Editing a nanobody against a fructose phosphotransferase

The starting design is a nanobody that sits with its CDR2 against a helix of the target, protein-N(pi)-phosphohistidine--D-fructose phosphotransferase, and its CDR3 across the neighbouring strands and loops. All structures and binding effects here are inferred by computation, not observed.

Target: MNSSLPLNNLEYMMNIVGITACTAGIAHTYIAKEKLIQAALSLGHSIKVETQGSIGVDDKLSPEDIANADIVILATDIGIGGLERFKNKHVVEVPIATVVKSPKSLIQKIQEKMQK

Starting nanobody: QVQLVESGGGLVQPGGSLRLSCAASGFTFNKYIMNWYRQVPGQGLEWVTSIIDTGSAAYADSVKGRFTVSRDNPKSTVSLQMNSLKPEDTGVYYCMALRQLNAREPHWGQGTQVTVSS

Numbering is sequential along each chain, with no antibody scheme. Nanobody I33, W47, S50, I52, S56 and A58 line the target helix from E34 to S42. In CDR3, R99 forms a salt bridge with target E64, Q100 hydrogen-bonds to the target I47 backbone, L101 lies between target N15 and D65, and A103 meets target M13. Each round edits the incumbent, the best nanobody so far.

Q: In CDR3, L101 rests against target N15, S46, I47 and D65, with backbone hydrogen bonds to N15, S46 and N68. What verdict would you give L101H?

A: Very unfavourable; predicted binding falls steeply. The nanobody repositions, and histidine lies by target E64, D65 and N68, hydrogen-bonding to the last two. These polar contacts apparently cannot replace leucine's fit against the strands.

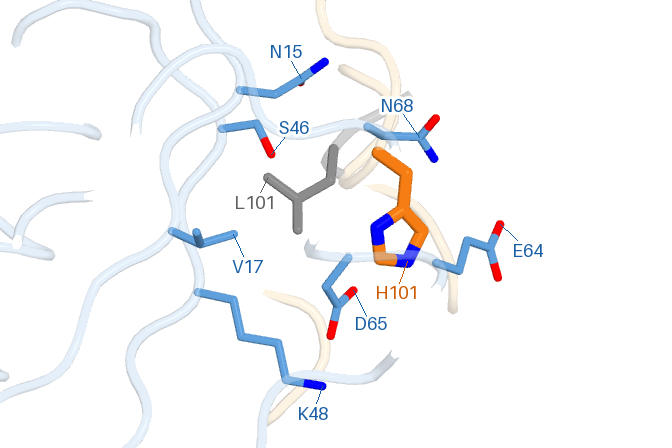
L101H near target N15, S46, D65 and N68, with the old side chain gray, the new one orange and target residues blue. Only one of the repeated predictions is pictured each time, with dashes for its possible hydrogen bonds; a bond that most other predictions lack is treated as absent in the text.

Q: L98 grazes target L7, L10 and M13, A103 contacts M13, and L101 sits as before. Is a variant with L98I, L101G and A103P likely to gain or lose affinity?

A: It is predicted to lose affinity. I98 and P103 both meet target M13. Glycine keeps backbone bonds to target N15 and S46 but has no side chain to pack, a plausible though unisolated cause.

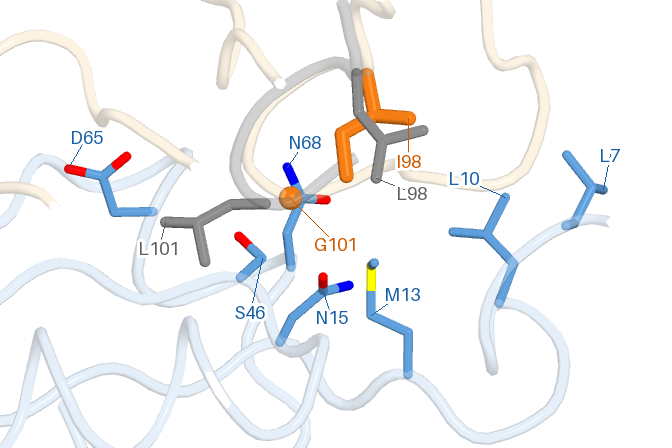
L101G and L98I with target M13, N15, S46 and D65.

Q: I33 in CDR1 contacts target L41 and S46, S50 in CDR2 contacts L41, and N102 in CDR3 skims N15 and N68. Would I33F, S50R and N102G together mature affinity?

A: No, they are predicted to erode it severely. No reliable binding arrangement emerges. Two larger side chains may crowd target L41, but there are no contacts to confirm this.

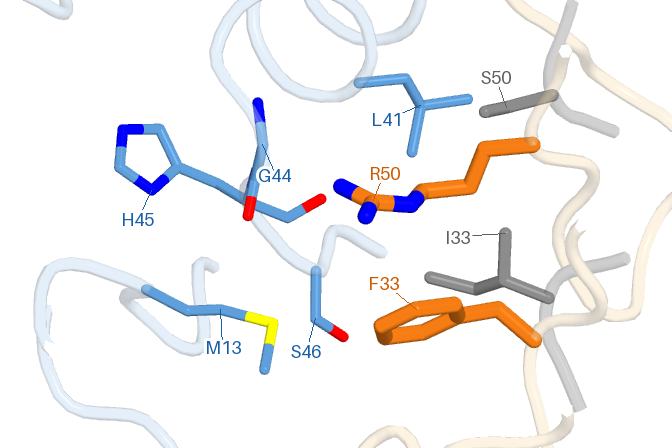
I33F and S50R around target L41 and S46.

Q: A103 lies against target M13. What is your verdict on A103P alone?

A: Neutral; predicted binding is about flat, and the incumbent stays. Proline keeps the same contact. The second round's loss therefore probably came from L98I, L101G or both.

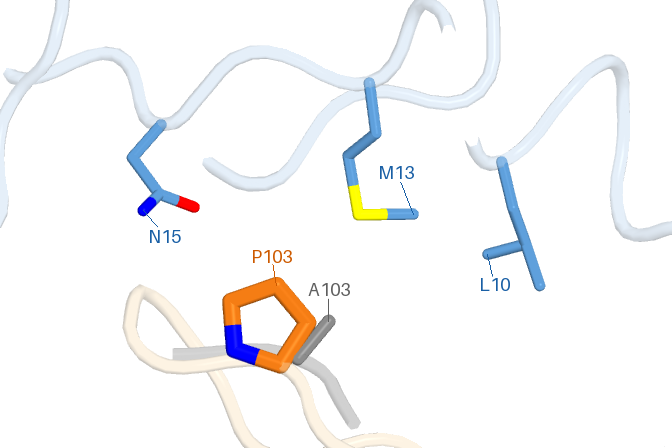
A103P beside target L10, M13 and N15.

Q: N102 only brushes target N15 and N68. Should N102D gain or lose affinity?

A: It is expected to lose affinity. Aspartate makes equally faint contact, while nanobody Q100 loses its bond to the target I47 backbone. The added charge may unsettle the loop.

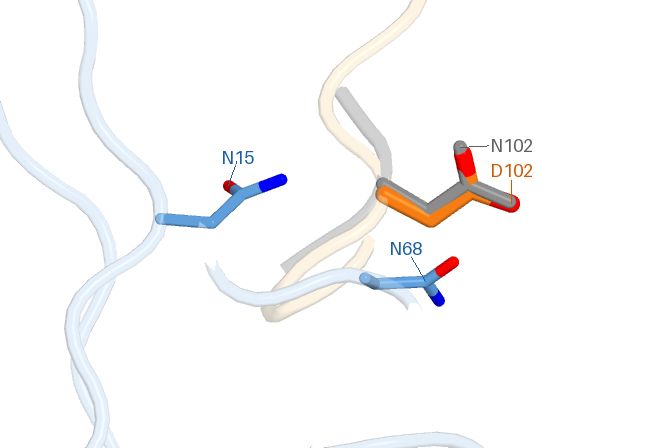
N102D with target N15 and N68.

Q: E105 in CDR3 has marginal contact with target L10. Would E105D be an affinity-maturing change?

A: No, predicted affinity erodes sharply. Aspartate has no lasting target contact, nanobody R99 loses its salt bridge, and S56 leaves target I37. The faint original contact does not explain so large an effect.

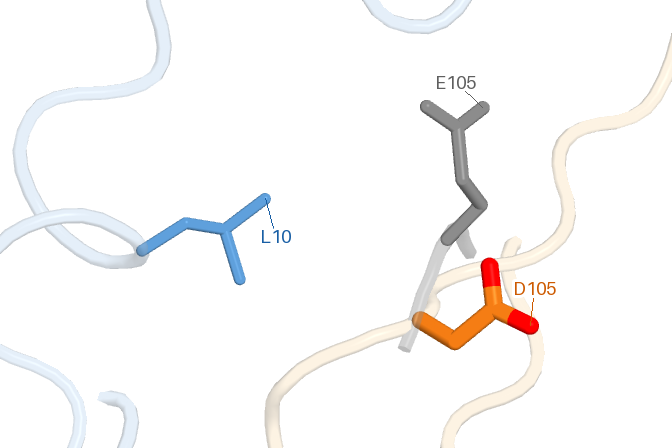
E105D near target L10.

Q: In CDR2, T54 grazes target D59, while S56 hydrogen-bonds to E34 and touches I37. A103 meets target M13. How would you judge T54Y, S56D and A103V together?

A: Very unfavourable; computed binding drops far. Valine gains contacts along target M13 to N15 in a changed pose, but Y54 and D56 hold nothing steadily, and nanobody I52 leaves target I37. Repulsion between D56 and target E34 may contribute.

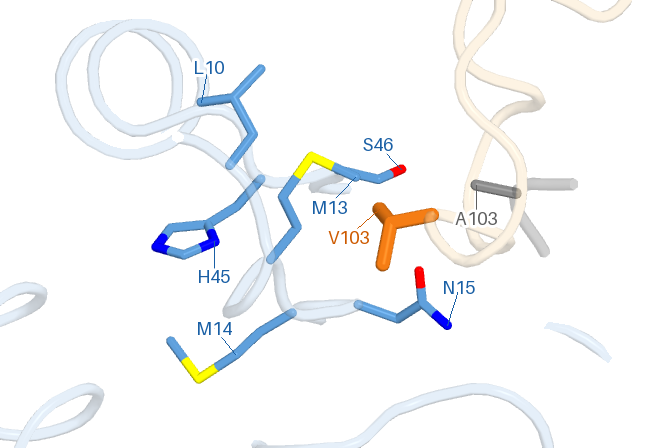
A103V with target M13, M14, N15 and S46.

Q: I52 in CDR2 covers target I37 and L41, Q100 bonds to the I47 backbone, and N102 skims N15 and N68. Will affinity rise or fall with I52L, Q100D and N102R?

A: It is predicted to fall greatly. The nanobody moves, and D100 forms a salt bridge with target K48 but nears the like-charged D65. R102 makes a backbone bond to target N15. Meanwhile L52 and S56 lose their hold on the helix, which may outweigh these gains.

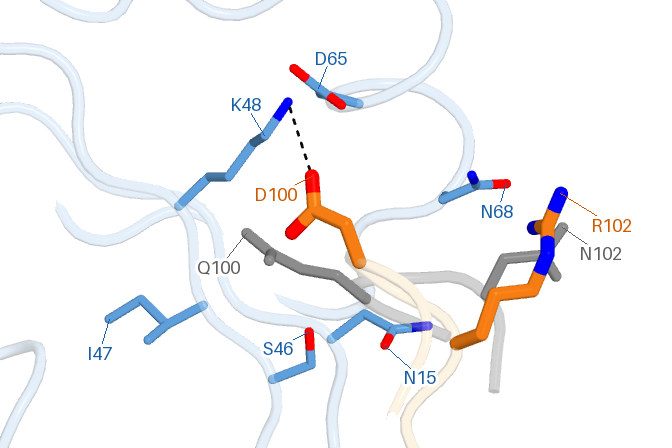
Q100D and N102R among target N15, K48, D65 and N68.

Q: S56 meets target E34 and I37, Q100 bonds to I47, and L101 nestles against the strands. Do S56Y, Q100I and L101F mature affinity?

A: No, modelled affinity is much lower. In the altered pose, tyrosine leans on target E34 and I37, but I100 loses the hydrogen bond and F101 reaches only target D65 and N68. The ring may fit leucine's site poorly, though the edits cannot be separated.

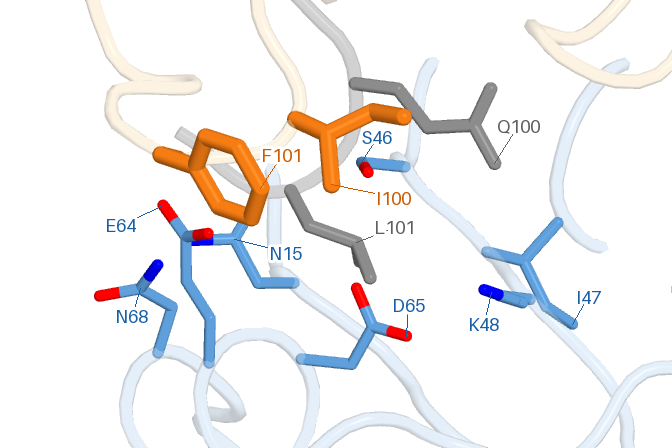
L101F and Q100I near target S46, I47, D65 and N68.

Q: A57 in CDR2 grazes target Q38 and L41, R104 in CDR3 grazes L10, and L101 occupies its strand site. What verdict fits A57N, L101S and R104N?

A: Strongly unfavourable for predicted binding. N57 remains peripheral and N104 finds no stable partner. The nanobody slides, serine hydrogen-bonds to target E64, and Q100 loses its bond to target I47. Lost strand contact is a likely contributor.

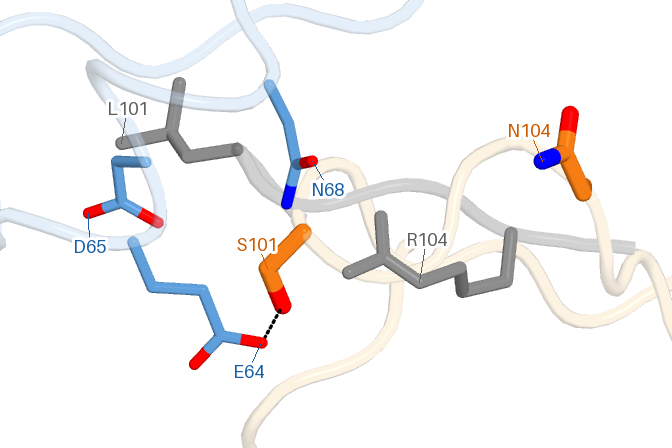
L101S and R104N with target E64, D65 and N68, the old binder overlaid on the new pose.

Q: S56 bonds to target E34 and touches I37, while R104 and E105 brush L10. Is affinity likely to be gained or lost with S56L, R104W and E105D?

A: A gain is predicted, and this becomes the incumbent with all three edits. Leucine spreads over target E34, I37 and Q38, and tryptophan covers L10 and M13. As the pose adjusts, nanobody A57 and N102 gain backbone bonds to target Q38 and N15 respectively, while R99 loses its salt bridge and L101 its bond to N15. Added nonpolar burial probably helps, but no edit earns the credit alone. D105 has no steady contact and did badly by itself, so context matters.

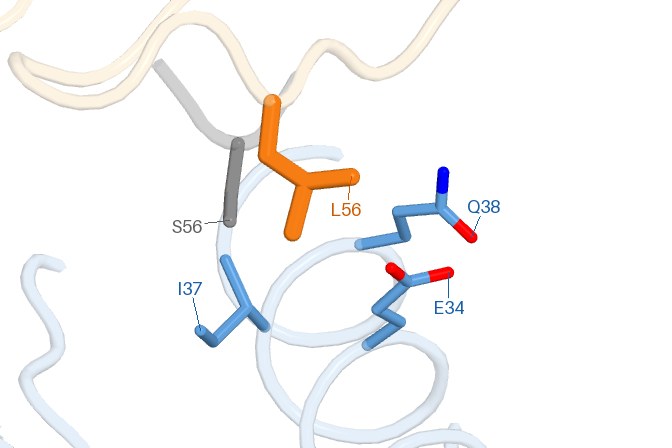
S56L against target E34, I37 and Q38.

Q: L56 now lies on target E34, I37 and Q38, A58 in CDR2 contacts Q38 and L41, and A103 skims M13. Would L56K, A58G and A103K count as affinity-maturing?

A: No, a severe loss is predicted. The model finds no dependable placement. Charged side chains near nonpolar patches, and removal of the methyl group beside target L41, are possible causes.

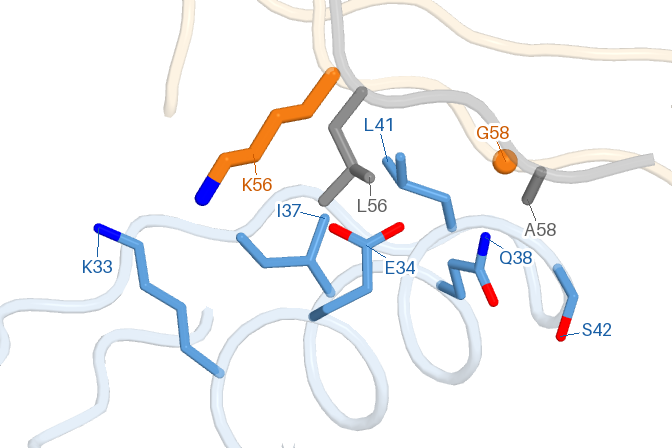
L56K and A58G by target E34, I37, Q38 and L41.

Q: L101 now contacts target N15, S46, I47, K48 and D65, with backbone bonds to S46 and N68. What is your verdict on L101S alone?

A: Unfavourable; predicted binding goes down. Serine keeps those backbone bonds and hydrogen-bonds to target D65. Leucine's packing disappears, however, and the nanobody's new position pulls W104 off target L10 and M13. Side-chain bulk here seems to help seat the loop.

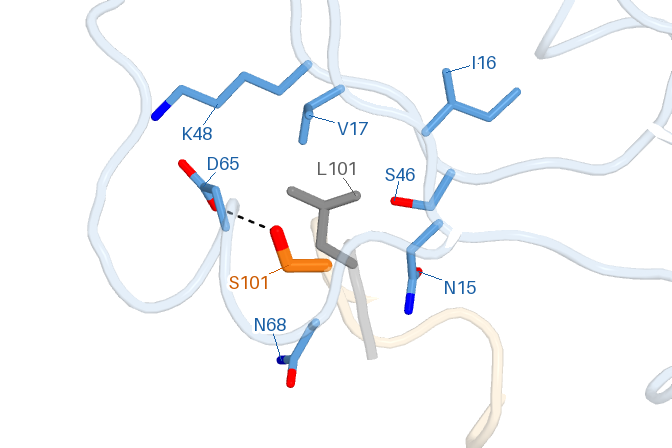
L101S with target N15, S46, K48, D65 and N68.

Q: S50 touches target L41, while the backbones of A57 and N102 bond to target Q38 and N15. Would S50D, A57I and N102I gain or lose affinity?

A: They are expected to lose a great deal. No trustworthy complex is modelled. Burying aspartate against target L41 could be costly, but the cause remains unresolved.

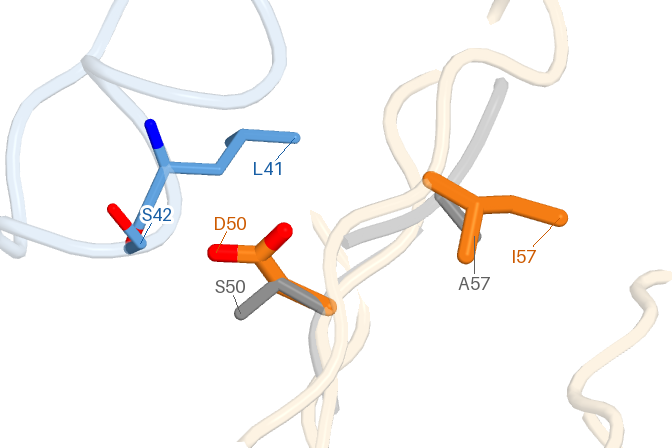
S50D and A57I near target L41 and S42, the variant overlaid on the earlier design's pose.

Q: L56 sits on the target helix, L98 grazes target M13, and N102 bonds to N15. Do L56R, L98F and N102Y improve affinity?

A: No, computed affinity erodes heavily. With the nanobody displaced, F98 reaches target M13, H45 and S46, and Y102 hydrogen-bonds to E64. Yet arginine only skims target E34 despite its opposite charge, and nanobody A57 loses its bond to Q38. Weaker helix contact may dominate.

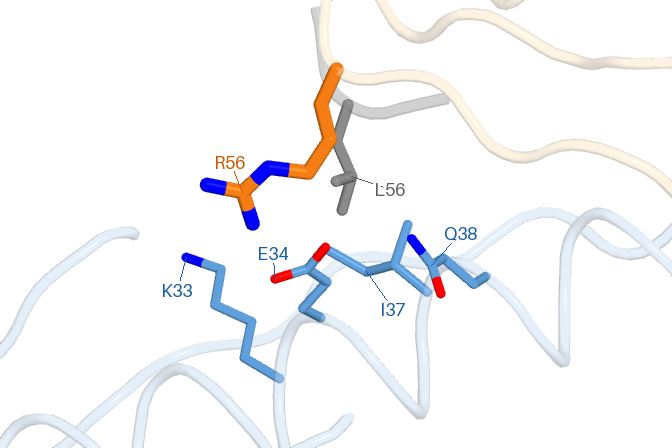
L56R beside target E34, I37 and Q38.

Q: I33 rests against target L41 and S46. How would you rate I33N?

A: Favourable; predicted binding goes up, and the edit joins the incumbent. Asparagine makes only light contact with those residues, while framework Y94 and W108 now meet target L5. Perhaps the more polar side chain lets the nanobody settle differently; the local contacts do not explain the gain.

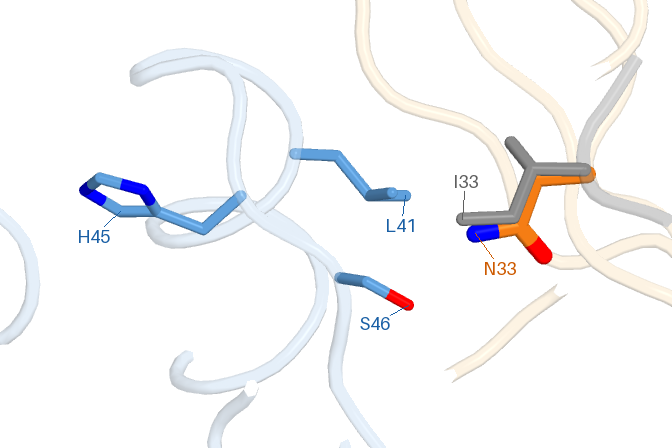
I33N near target L41, H45 and S46.

Q: L101 touches target N15, V17, S46, I47, K48 and D65, with backbone bonds to S46 and N68. Is L101Y likely to gain or lose affinity?

A: It is predicted to lose much of its affinity, and no credible binding geometry remains. Tyrosine is probably too large and rigid here, consistent with histidine and phenylalanine both slipping off the strands.

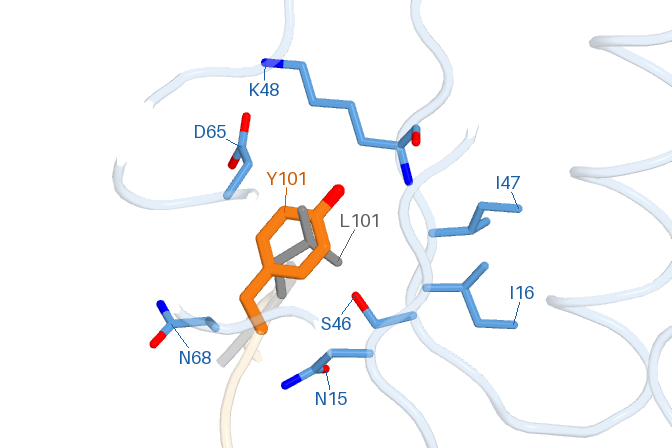
L101Y among target N15, S46, K48, D65 and N68.

The best design carries I33N, S56L, R104W and E105D. It is predicted to bind better than the start, with a confidently modelled interface.

Final nanobody: QVQLVESGGGLVQPGGSLRLSCAASGFTFNKYNMNWYRQVPGQGLEWVTSIIDTGLAAYADSVKGRFTVSRDNPKSTVSLQMNSLKPEDTGVYYCMALRQLNAWDPHWGQGTQVTVSS

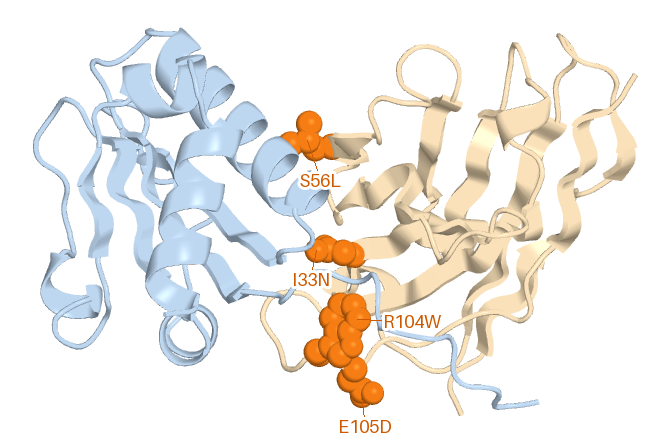
The final complex, with the target pale blue, the binder pale orange and side chains that differ from the start as orange spheres.

The predictions favor leucine at nanobody position 101, filling the site around target N15, V17, S46, I47, K48 and D65. Every variant with a smaller, polar or aromatic replacement fares worse. Beside it, Q100 and the backbones of L101 and N102 supply the hydrogen bonds.

On the target helix, they favor aliphatic I52 and L56 over I37, with small, uncharged S50 and A58 beside L41 and framework W47 against S42. Nanobody position 33 prefers asparagine to isoleucine. Aromatic W104 covers target L10 and M13, and framework L45, Y94 and W108 meet target L5, although the support for L56 and W104 comes only from a combined change.

The predictions discourage charges at nanobody positions 50, 56 and 102, with only N102D tested alone, and E105D without its companions. Overall, this target appears to want well-fitted nonpolar side chains and backbone hydrogen bonds, and new polar contacts do not appear to repay the loss of that fit.